Mutational analysis of a nanobody designed against a molluscan phosphodiesterase

The starting design is a 125-residue nanobody that sits against a phosphodiesterase from Mollusca mainly through its CDR2 and CDR3 loops. All structures and binding outcomes here are computational estimates, and none has been measured.

Target, possibly a single domain of the protein: MGNGSSFEQAKTVFLEINGKEEKIIFSRHTSSRDIHELIAQAANVNKHAIITLRDRNGAHVSVSPTMPQNTSANPYKVHAKDPPAPTGKI

Starting nanobody, numbered sequentially rather than by an antibody scheme: DVQLVESGGGLVQPGGSLRLSCAASGRTLSRYAMGWFRQAPGKEREFVVAISASGSTLDAVSLEGRFTISRDNAKNTVYLQINSLRPEDTAVYYCASPGNYSGSDGFYLGNFAYWGQGTLVTVSS

Here is the predicted structure of the unmutated complex.
Amino acid sequence: MGNGSSFEQAKTVFLEINGKEEKIIFSRHTSSRDIHELIAQAANVNKHAIITLRDRNGAHVSVSPTMPQNTSANPYKVHAKDPPAPTGKI
Amino acid sequence: DVQLVESGGGLVQPGGSLRLSCAASGRTLSRYAMGWFRQAPGKEREFVVAISASGSTLDAVSLEGRFTISRDNAKNTVYLQINSLRPEDTAVYYCASPGNYSGSDGFYLGNFAYWGQGTLVTVSS
Repeated sequence: MGNGSSFEQAKTVFLEINGKEEKIIFSRHTSSRDIHELIAQAANVNKHAIITLRDRNGAHVSVSPTMPQNTSANPYKVHAKDPPAPTGKI
Repeated sequence: DVQLVESGGGLVQPGGSLRLSCAASGRTLSRYAMGWFRQAPGKEREFVVAISASGSTLDAVSLEGRFTISRDNAKNTVYLQINSLRPEDTAVYYCASPGNYSGSDGFYLGNFAYWGQGTLVTVSS
């Protein structure tokens, strides 16, 4: 057993995206930006997308490493919207 | 094609230790995250532990640090060291690798697209 091994305890967060369950994992040291990018990956949207999360009661959940862990029975509902496409550059 | 092959499963007594291997071909593991998952009879597949491309590791809280992932880039192989085995650790263990590169130390579990065939670990007295 590697008692000298460094490891971080995972937090599993269950998401509902377009009616489908998705899961992300991270630690207390994962930045809010990285967590946002994980959610964007799961939602198949741009990493700069506008993302809002709601719990089972409809309350907003902040995207942060301290966000509450949940269960598959009570996933956070994800609403993600791509930012507008850049204009004038194409 | 990316292929992942697990080995090292078997029958062990409670309190014992076991090391699983996952040899990869078609992908250089030093550039990709790797994860270990398991599926006990009648249960859904669950996350065990992962290592990022940079070498950071995350493990499931419920496993109490008994599971350690490591990587040998020269052999293109990842390992799972399982200590203090309990009967509830009986499962088929799978290694997996993501379809897309990510530099994050967190993981979207749906991104794991390549899976091995699994290796059975049985813990019984």

In CDR2, Asp59 forms backbone hydrogen bonds with Glu8 and Ala10 in the target's N-terminal loop, while Thr57 and Leu58 add contacts nearby. In CDR3, the backbones of Phe107 and Leu109 pair with a target strand at Ile25 and Lys23, and Tyr108 spans that strand and a helix. Framework residues Phe47 and Val61 rest on target Ile25 and Gln9, respectively. Each variant is built on the running best, initially this design, and its mutations are kept only if predicted binding improves.

Variant 1 is p.Thr57Pro + p.Phe107Arg. Thr57 hydrogen-bonds to the backbone of target Ser6, and Phe107 lies against target Ile25. Introduced into the binder, the pair gives a predicted affinity that is severely compromised. No reliable binding mode emerges. Proline cannot donate a hydrogen bond, and arginine puts charge beside a hydrophobic residue, so either could be responsible.

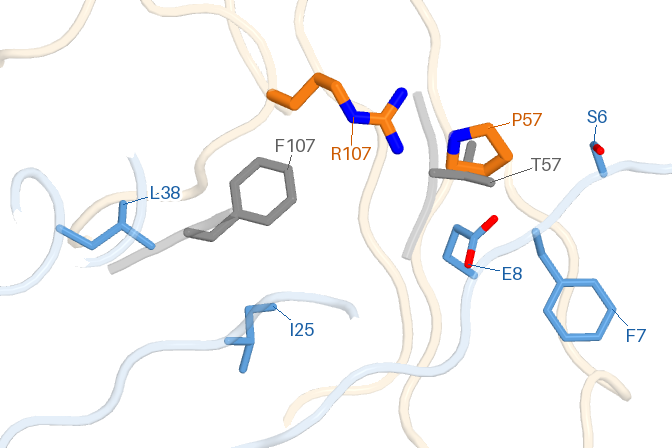
p.Thr57Pro + p.Phe107Arg laid onto the earlier pose near target Ser6, Phe7 and Ile25, with old side chains gray, new ones orange and target residues blue. Only one of the repeated predictions is pictured each time, with dashes for its possible hydrogen bonds; only those that persist from model to model count as bonds in the text.

Variant 2 is p.Leu58Trp + p.Gly110Gln. Leu58 nestles among target Glu8, Ala10, Ile25, Phe26 and Ser27, while Gly110 in CDR3 grazes target Glu22 and Lys23. If these mutations are introduced, binding is expected to weaken sharply. The nanobody cannot be placed with confidence, perhaps because one or both larger side chains crowd the interface.

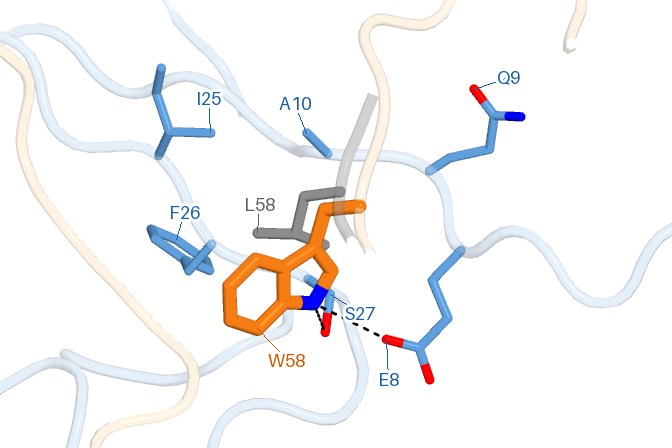
p.Leu58Trp beside target Glu8, Ala10, Ile25 and Phe26.

Variant 3, p.Leu58Glu + p.Ser104Gly, changes the same leucine and a CDR3 serine that skims Asp34 and Leu38 on the target helix. Predicted binding strength seems lower than for the running best. The pose shifts, with Glu58 hydrogen-bonding to target Thr12 and touching Ile25. New backbone bonds form elsewhere, but Asp59 loses its bond to target Ala10, Tyr108 loses its bond to target Glu22, and Phe47 leaves target Ile25. A carboxylate probably suits the leucine's partly nonpolar site poorly.

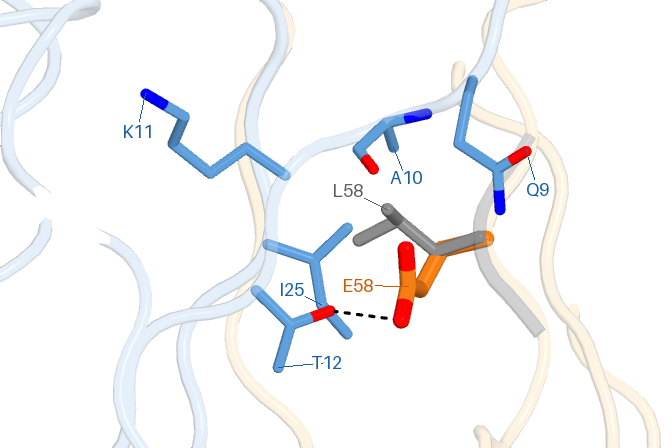
p.Leu58Glu near target Ala10, Thr12 and Ile25, with the old binder laid onto the new pose.

Variant 4 is p.Thr57Lys + p.Leu58Ser + p.Tyr108His. Besides two CDR2 residues on the target loop, it replaces the tyrosine that hydrogen-bonds to target Glu22 and lies against Ile24, Gln41 and Ala42. Modelled in complex with the target, it is seemingly a much weaker binder. Its position is unresolved, plausibly because both binding loops give up nonpolar surface at once.

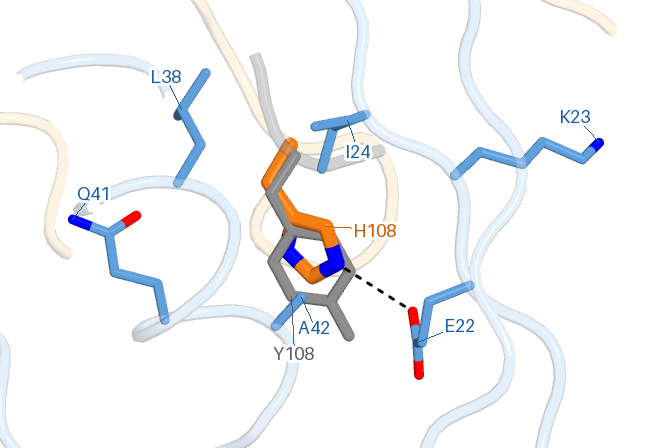
p.Tyr108His among target Glu22, Ile24, Gln41 and Ala42.

Variant 5 is p.Thr57Tyr + p.Asp59Ile. Thr57 bonds to target Ser6, and Asp59 touches target Phe7 alongside its backbone pairing. Computed affinity relative to the running best stays about level. The pose, however, is different: Tyr57 and Ile59 pair with target Ile25 and Lys23, the partners of CDR3 in the starting design. Both new residues favor strand conformations, which may encourage this arrangement. The mutations are not kept.

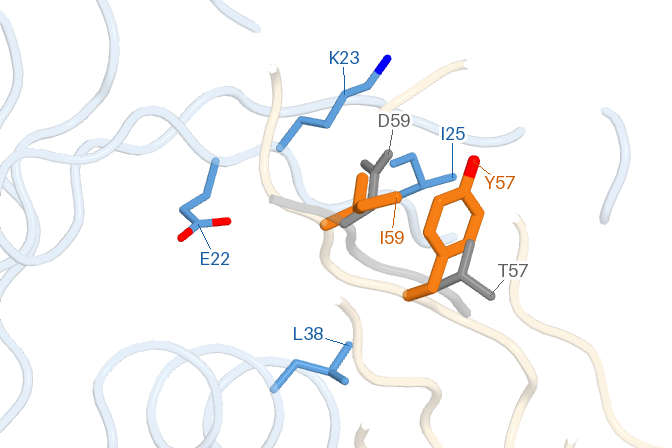
p.Thr57Tyr + p.Asp59Ile near target Lys23 and Ile25, with the old binder laid onto the new pose.

Variant 6 is p.Leu58Tyr + p.Gly106Asp + p.Tyr108Leu. Leu58 and Tyr108 both make broad contacts, whereas Gly106 in CDR3 only brushes target Ile25, Phe26, Thr30 and Leu38. This binder is predicted to underperform the running best by a wide margin. No dependable complex results. There may be little room for a side chain at position 106, though the other mutations could matter as much.

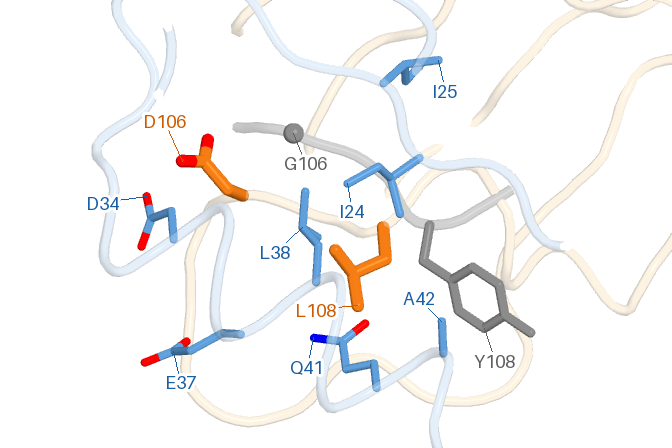
p.Gly106Asp + p.Tyr108Leu laid onto the earlier pose near target Ile24, Asp34, Leu38 and Gln41.

Variant 7, p.Ser104Asp + p.Tyr108Phe + p.Leu109Phe, is confined to CDR3. Ser104 lies near target Asp34, Tyr108 bonds to target Glu22, and Leu109 covers target Lys23 and Ile25. Together, the mutations give a greatly reduced predicted affinity. No pose is convincing. Charge repulsion, the missing tyrosine hydroxyl and extra bulk over the strand are all possible contributors.

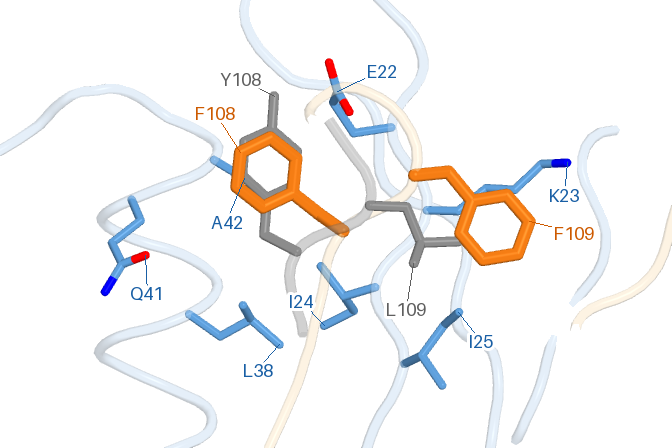
p.Tyr108Phe + p.Leu109Phe along target Glu22, Lys23, Ile24 and Ile25.

Variant 8 is p.Leu58Ile + p.Ser104Asp + p.Tyr108Trp. It alters the leucine between the target's loop and strand, the serine by its helix, and the tyrosine between its strand and helix. With these mutations, binding is expected to stay about the same. Ile58 retains target Ala10 and Phe26, and Trp108 reproduces the tyrosine's contacts, probably because it too is an aromatic hydrogen-bond donor. Asp104 makes no lasting contact, while the backbone of binder Asp105 gains a bond to target Thr30. The starting design remains the running best.

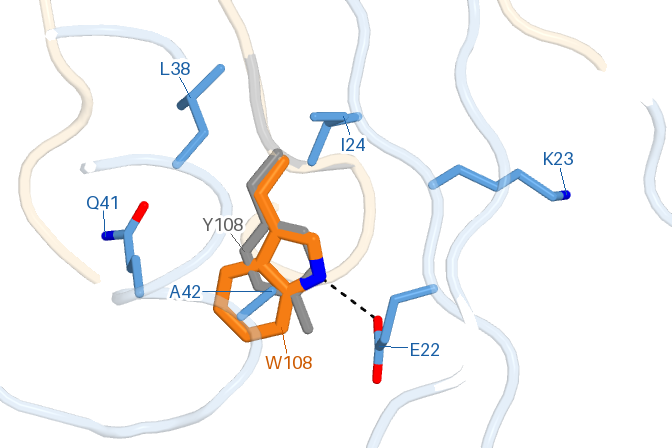
p.Tyr108Trp among target Glu22, Ile24, Gln41 and Ala42.

Variant 9, p.Leu58Gly + p.Gly106Ser + p.Gly110Ala, changes the well-packed leucine and two glycines that lightly touch the target strand. Modelled binding strength seems far lower than for the running best. The nanobody finds no settled position. Removing the leucine side chain may leave a cavity, and replacing the glycines may restrict the shape of CDR3.

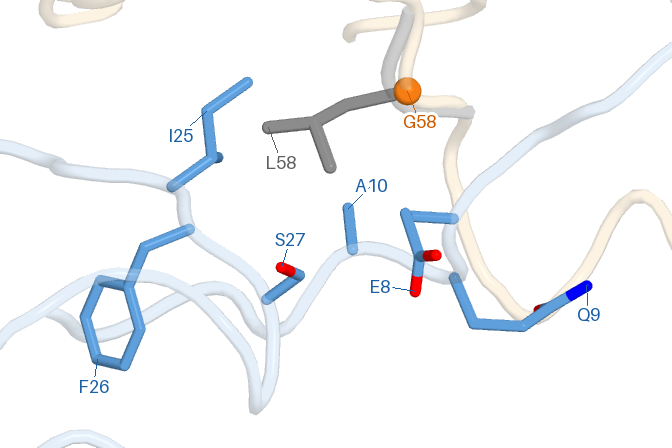
p.Leu58Gly laid onto the earlier pose beside target Glu8, Ala10, Ile25 and Phe26.

Variant 10 is p.Leu58Ala + p.Ser104Gly + p.Leu109Arg. Both leucines contact target Ile25, while Ser104 just reaches the helix. In the model, this variant is seemingly a far weaker binder. No trustworthy pose is obtained, and loss of hydrophobic cover around target Ile25 is a reasonable explanation.

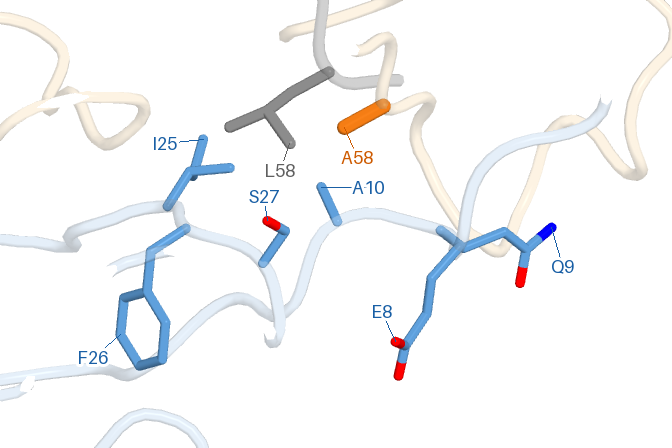
p.Leu58Ala beside target Ala10, Ile25, Phe26 and Ser27.

Variant 11, p.Leu58Arg + p.Asp59Gln, replaces neighbors that both meet target Glu8 and Ala10. Predicted affinity relative to the running best falls steeply. The contacts cannot be assigned reliably. Asp59 hydrogen-bonds through its backbone, which glutamine could also do, so the long, charged side chain at 58 is the likelier cause, although it is not tested alone.

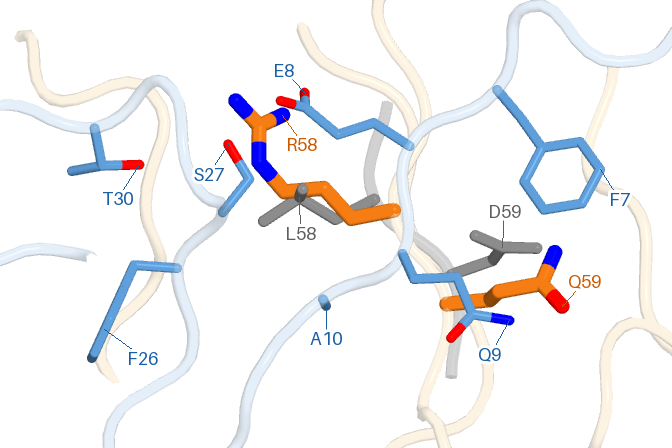
p.Leu58Arg + p.Asp59Gln near target Phe7, Glu8, Ala10 and Phe26.

Variant 12 is p.Leu58Tyr + p.Phe107Ile + p.Leu109Gln. Each original residue leans on target Ile25. The resulting binder is computed to underperform the running best. Tyr58 fits against target Ala10, Ile25 and Phe26, and binder Ser104 and Asp105 gain hydrogen bonds to target Glu37 and Asp34. Ile107 and Gln109 preserve the backbone pairing but no longer pack against Ile25, suggesting that added polar contacts do not make up for lost hydrophobic ones.

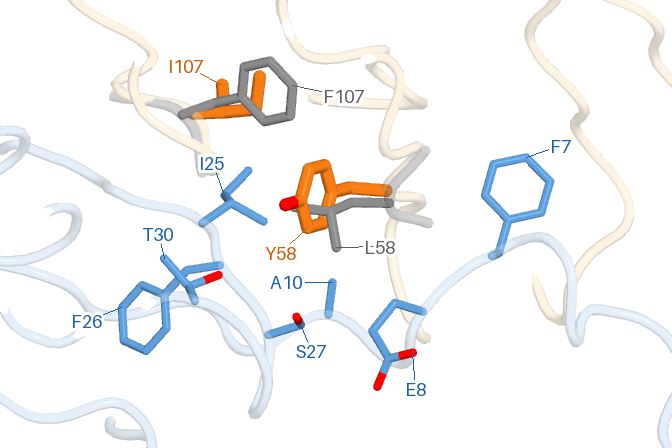
p.Leu58Tyr + p.Phe107Ile around target Ala10, Ile25 and Phe26.

Variant 13 is p.Thr57Met + p.Asp59Arg. Thr57 bonds to target Ser6, and Asp59 runs along target Phe7, Glu8 and Ala10. Introduced into the binder, the pair gives a predicted affinity that is improved. Met57 lies against Phe7 and pairs with the Glu8 backbone, while Arg59 keeps the aspartate's contacts. Framework Val49 and Ile69 also close on Phe7, and binder Asn111 bonds to target Gln41, although Leu58 releases target Ile25. Fuller burial of the Phe7 ring probably helps. This variant becomes the running best.

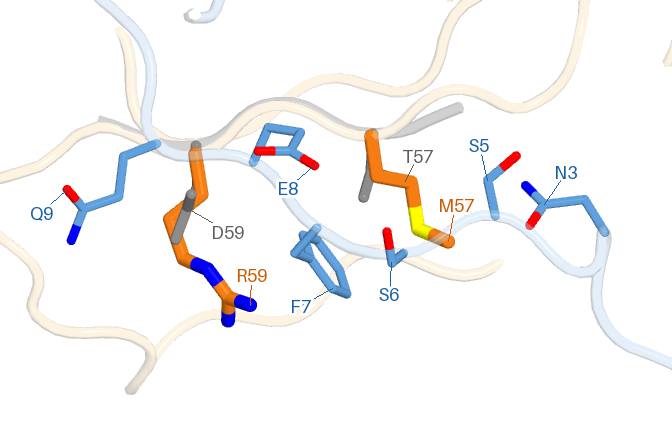
p.Thr57Met + p.Asp59Arg along target Ser6, Phe7, Glu8 and Gln9.

Variant 14, p.Met57Thr + p.Arg59Asp + p.Ser104Asp, reverts both residues flanking target Phe7 and changes the serine near target Asp34. If these mutations are introduced, binding is predicted to weaken greatly. No credible pose remains. The sequence differs from the start only by Asp104, which suggests repulsion from Asp34 on top of the lost Phe7 packing. Variant 8 accommodates Asp104, however, so any penalty seems to depend on context.

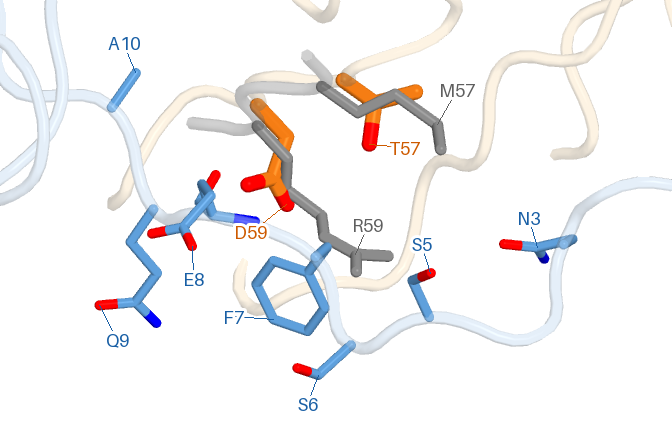
p.Met57Thr + p.Arg59Asp along target Ser6, Phe7, Glu8 and Ala10.

Variant 15 is p.Asp105His + p.Phe107Tyr + p.Tyr108Arg. Asp105 grazes target Thr30 and Asp34, Phe107 rests on target Ile25, and Tyr108 bonds to target Glu22. Computed binding strength seems much lower than for the running best. Yet His105 engages Thr30, Tyr107 keeps its backbone bond, and Arg108 forms a salt bridge with Glu22 and a hydrogen bond with target Gln41. Apart from lost packing between position 107 and Ile25, the contacts do little to explain the result.

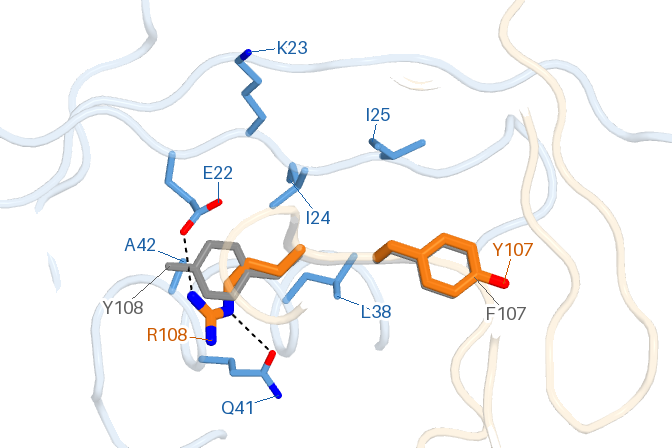
p.Phe107Tyr + p.Tyr108Arg near target Glu22, Ile24, Ile25 and Gln41.

Variant 16 is p.Ser54Gly + p.Leu58Val + p.Leu109Ile. Ser54 in CDR2 has no persistent target contact, Leu58 now touches target Ala10, Phe26 and Ser27, and Leu109 covers target Lys23 and Ile25. Modelled with the target, the variant is seemingly a stronger binder. Gly54 stays clear of the target, Val58 sits against target Glu8 and Ala10, and Ile109 retains the leucine's contacts. Binder Ser104 settles onto target Asp34, while Asn111 loses its hydrogen bond to target Gln41. The β-branched side chains may steady the extended backbone used for pairing, though no single mutation can be credited. All three are carried forward.

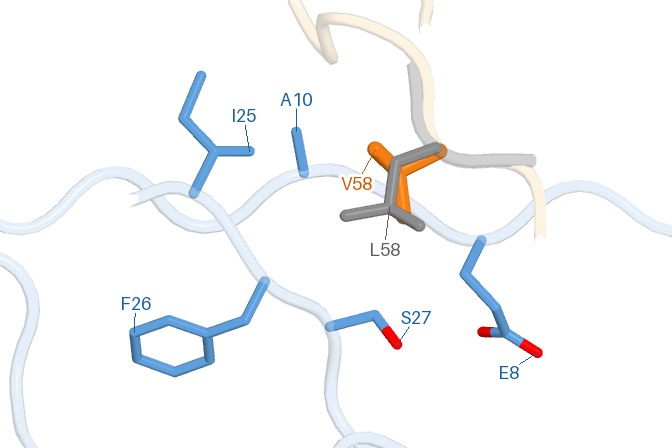
p.Leu58Val beside target Glu8, Ala10 and Phe26.

Variant 17 is p.Asp105Arg + p.Tyr108Val. Asp105 now bonds through its backbone to target Asp34, bringing like charges close, and Tyr108 still spans strand and helix. Predicted affinity relative to the running best falls markedly. The Arg105 backbone bonds to target Thr30. Val108 touches target Glu22, Ile24, Leu38 and Ala42 but lacks the tyrosine's hydrogen bond. Binder Gly110 gains a backbone bond to Glu22, and Phe47 loses target Ala10. Losing the tyrosine may outweigh any relief of repulsion.

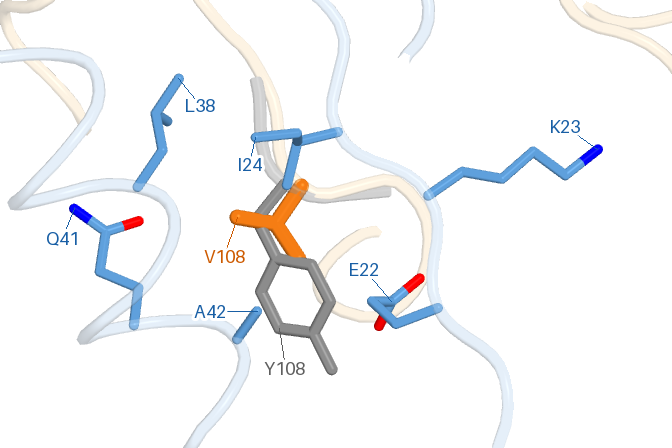
p.Tyr108Val among target Glu22, Ile24, Leu38 and Ala42.

Variant 18 is p.Gly106Val + p.Phe107Ile + p.Ile109Tyr. Gly106 skims target Ile25, Phe26, Thr30 and Leu38, while Phe107 and Ile109 pair with the target strand. This binder is expected to fall far short of the running best. No well-defined complex is found, possibly because added bulk at 106 or 109 holds CDR3 away from the strand.

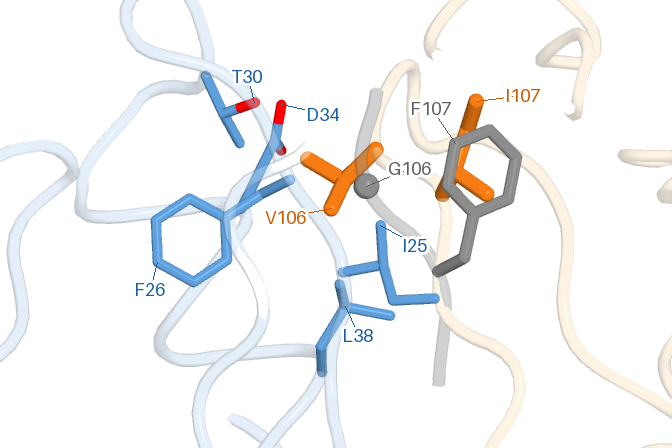
p.Gly106Val + p.Phe107Ile near target Ile25, Phe26, Thr30 and Leu38.

The best design overall is variant 16, which carries p.Ser54Gly + p.Thr57Met + p.Leu58Val + p.Asp59Arg + p.Leu109Ile. It is predicted to bind far better than the starting design, and its interface is modelled with confidence.

Final nanobody: DVQLVESGGGLVQPGGSLRLSCAASGRTLSRYAMGWFRQAPGKEREFVVAISAGGSMVRAVSLEGRFTISRDNAKNTVYLQINSLRPEDTAVYYCASPGNYSGSDGFYIGNFAYWGQGTLVTVSS

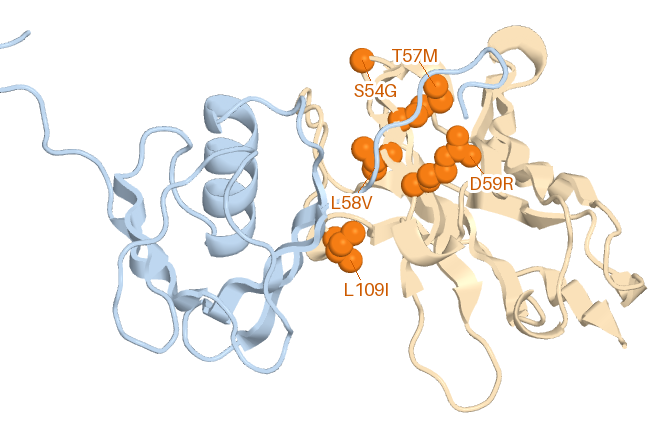
The whole final complex, with the target pale blue, the binder pale orange and side chains that differ from the start as orange spheres.

The predictions favor a binder that pairs backbone to backbone with two stretches of this target. In CDR2, positions 57 and 59 pair with the target loop at Glu8 and Ala10. Methionine and arginine together suit these positions, surrounding target Phe7 with framework Val49, Thr68 and Ile69. Position 58 favors a medium-sized aliphatic residue: valine, leucine or isoleucine. In CDR3, Phe107 and an isoleucine or leucine at 109 pair with target Ile25 and Lys23, with framework Phe47 adding cover over target Ala10 and Ile25. Position 108 favors an aromatic hydrogen-bond donor, tyrosine or tryptophan, that reaches target Glu22 while lying on Ile24, Gln41 and Ala42.

The predictions disfavor charged, very small or aromatic residues at binder position 58, polar or aromatic residues at 109, and replacement of Gly106, Phe107 or Gly110. Aspartate at 104 appears risky, and an added salt bridge or hydrogen bond does not ensure better predicted binding. Because every variant combines mutations, these preferences are inferred from recurring patterns rather than from single substitutions.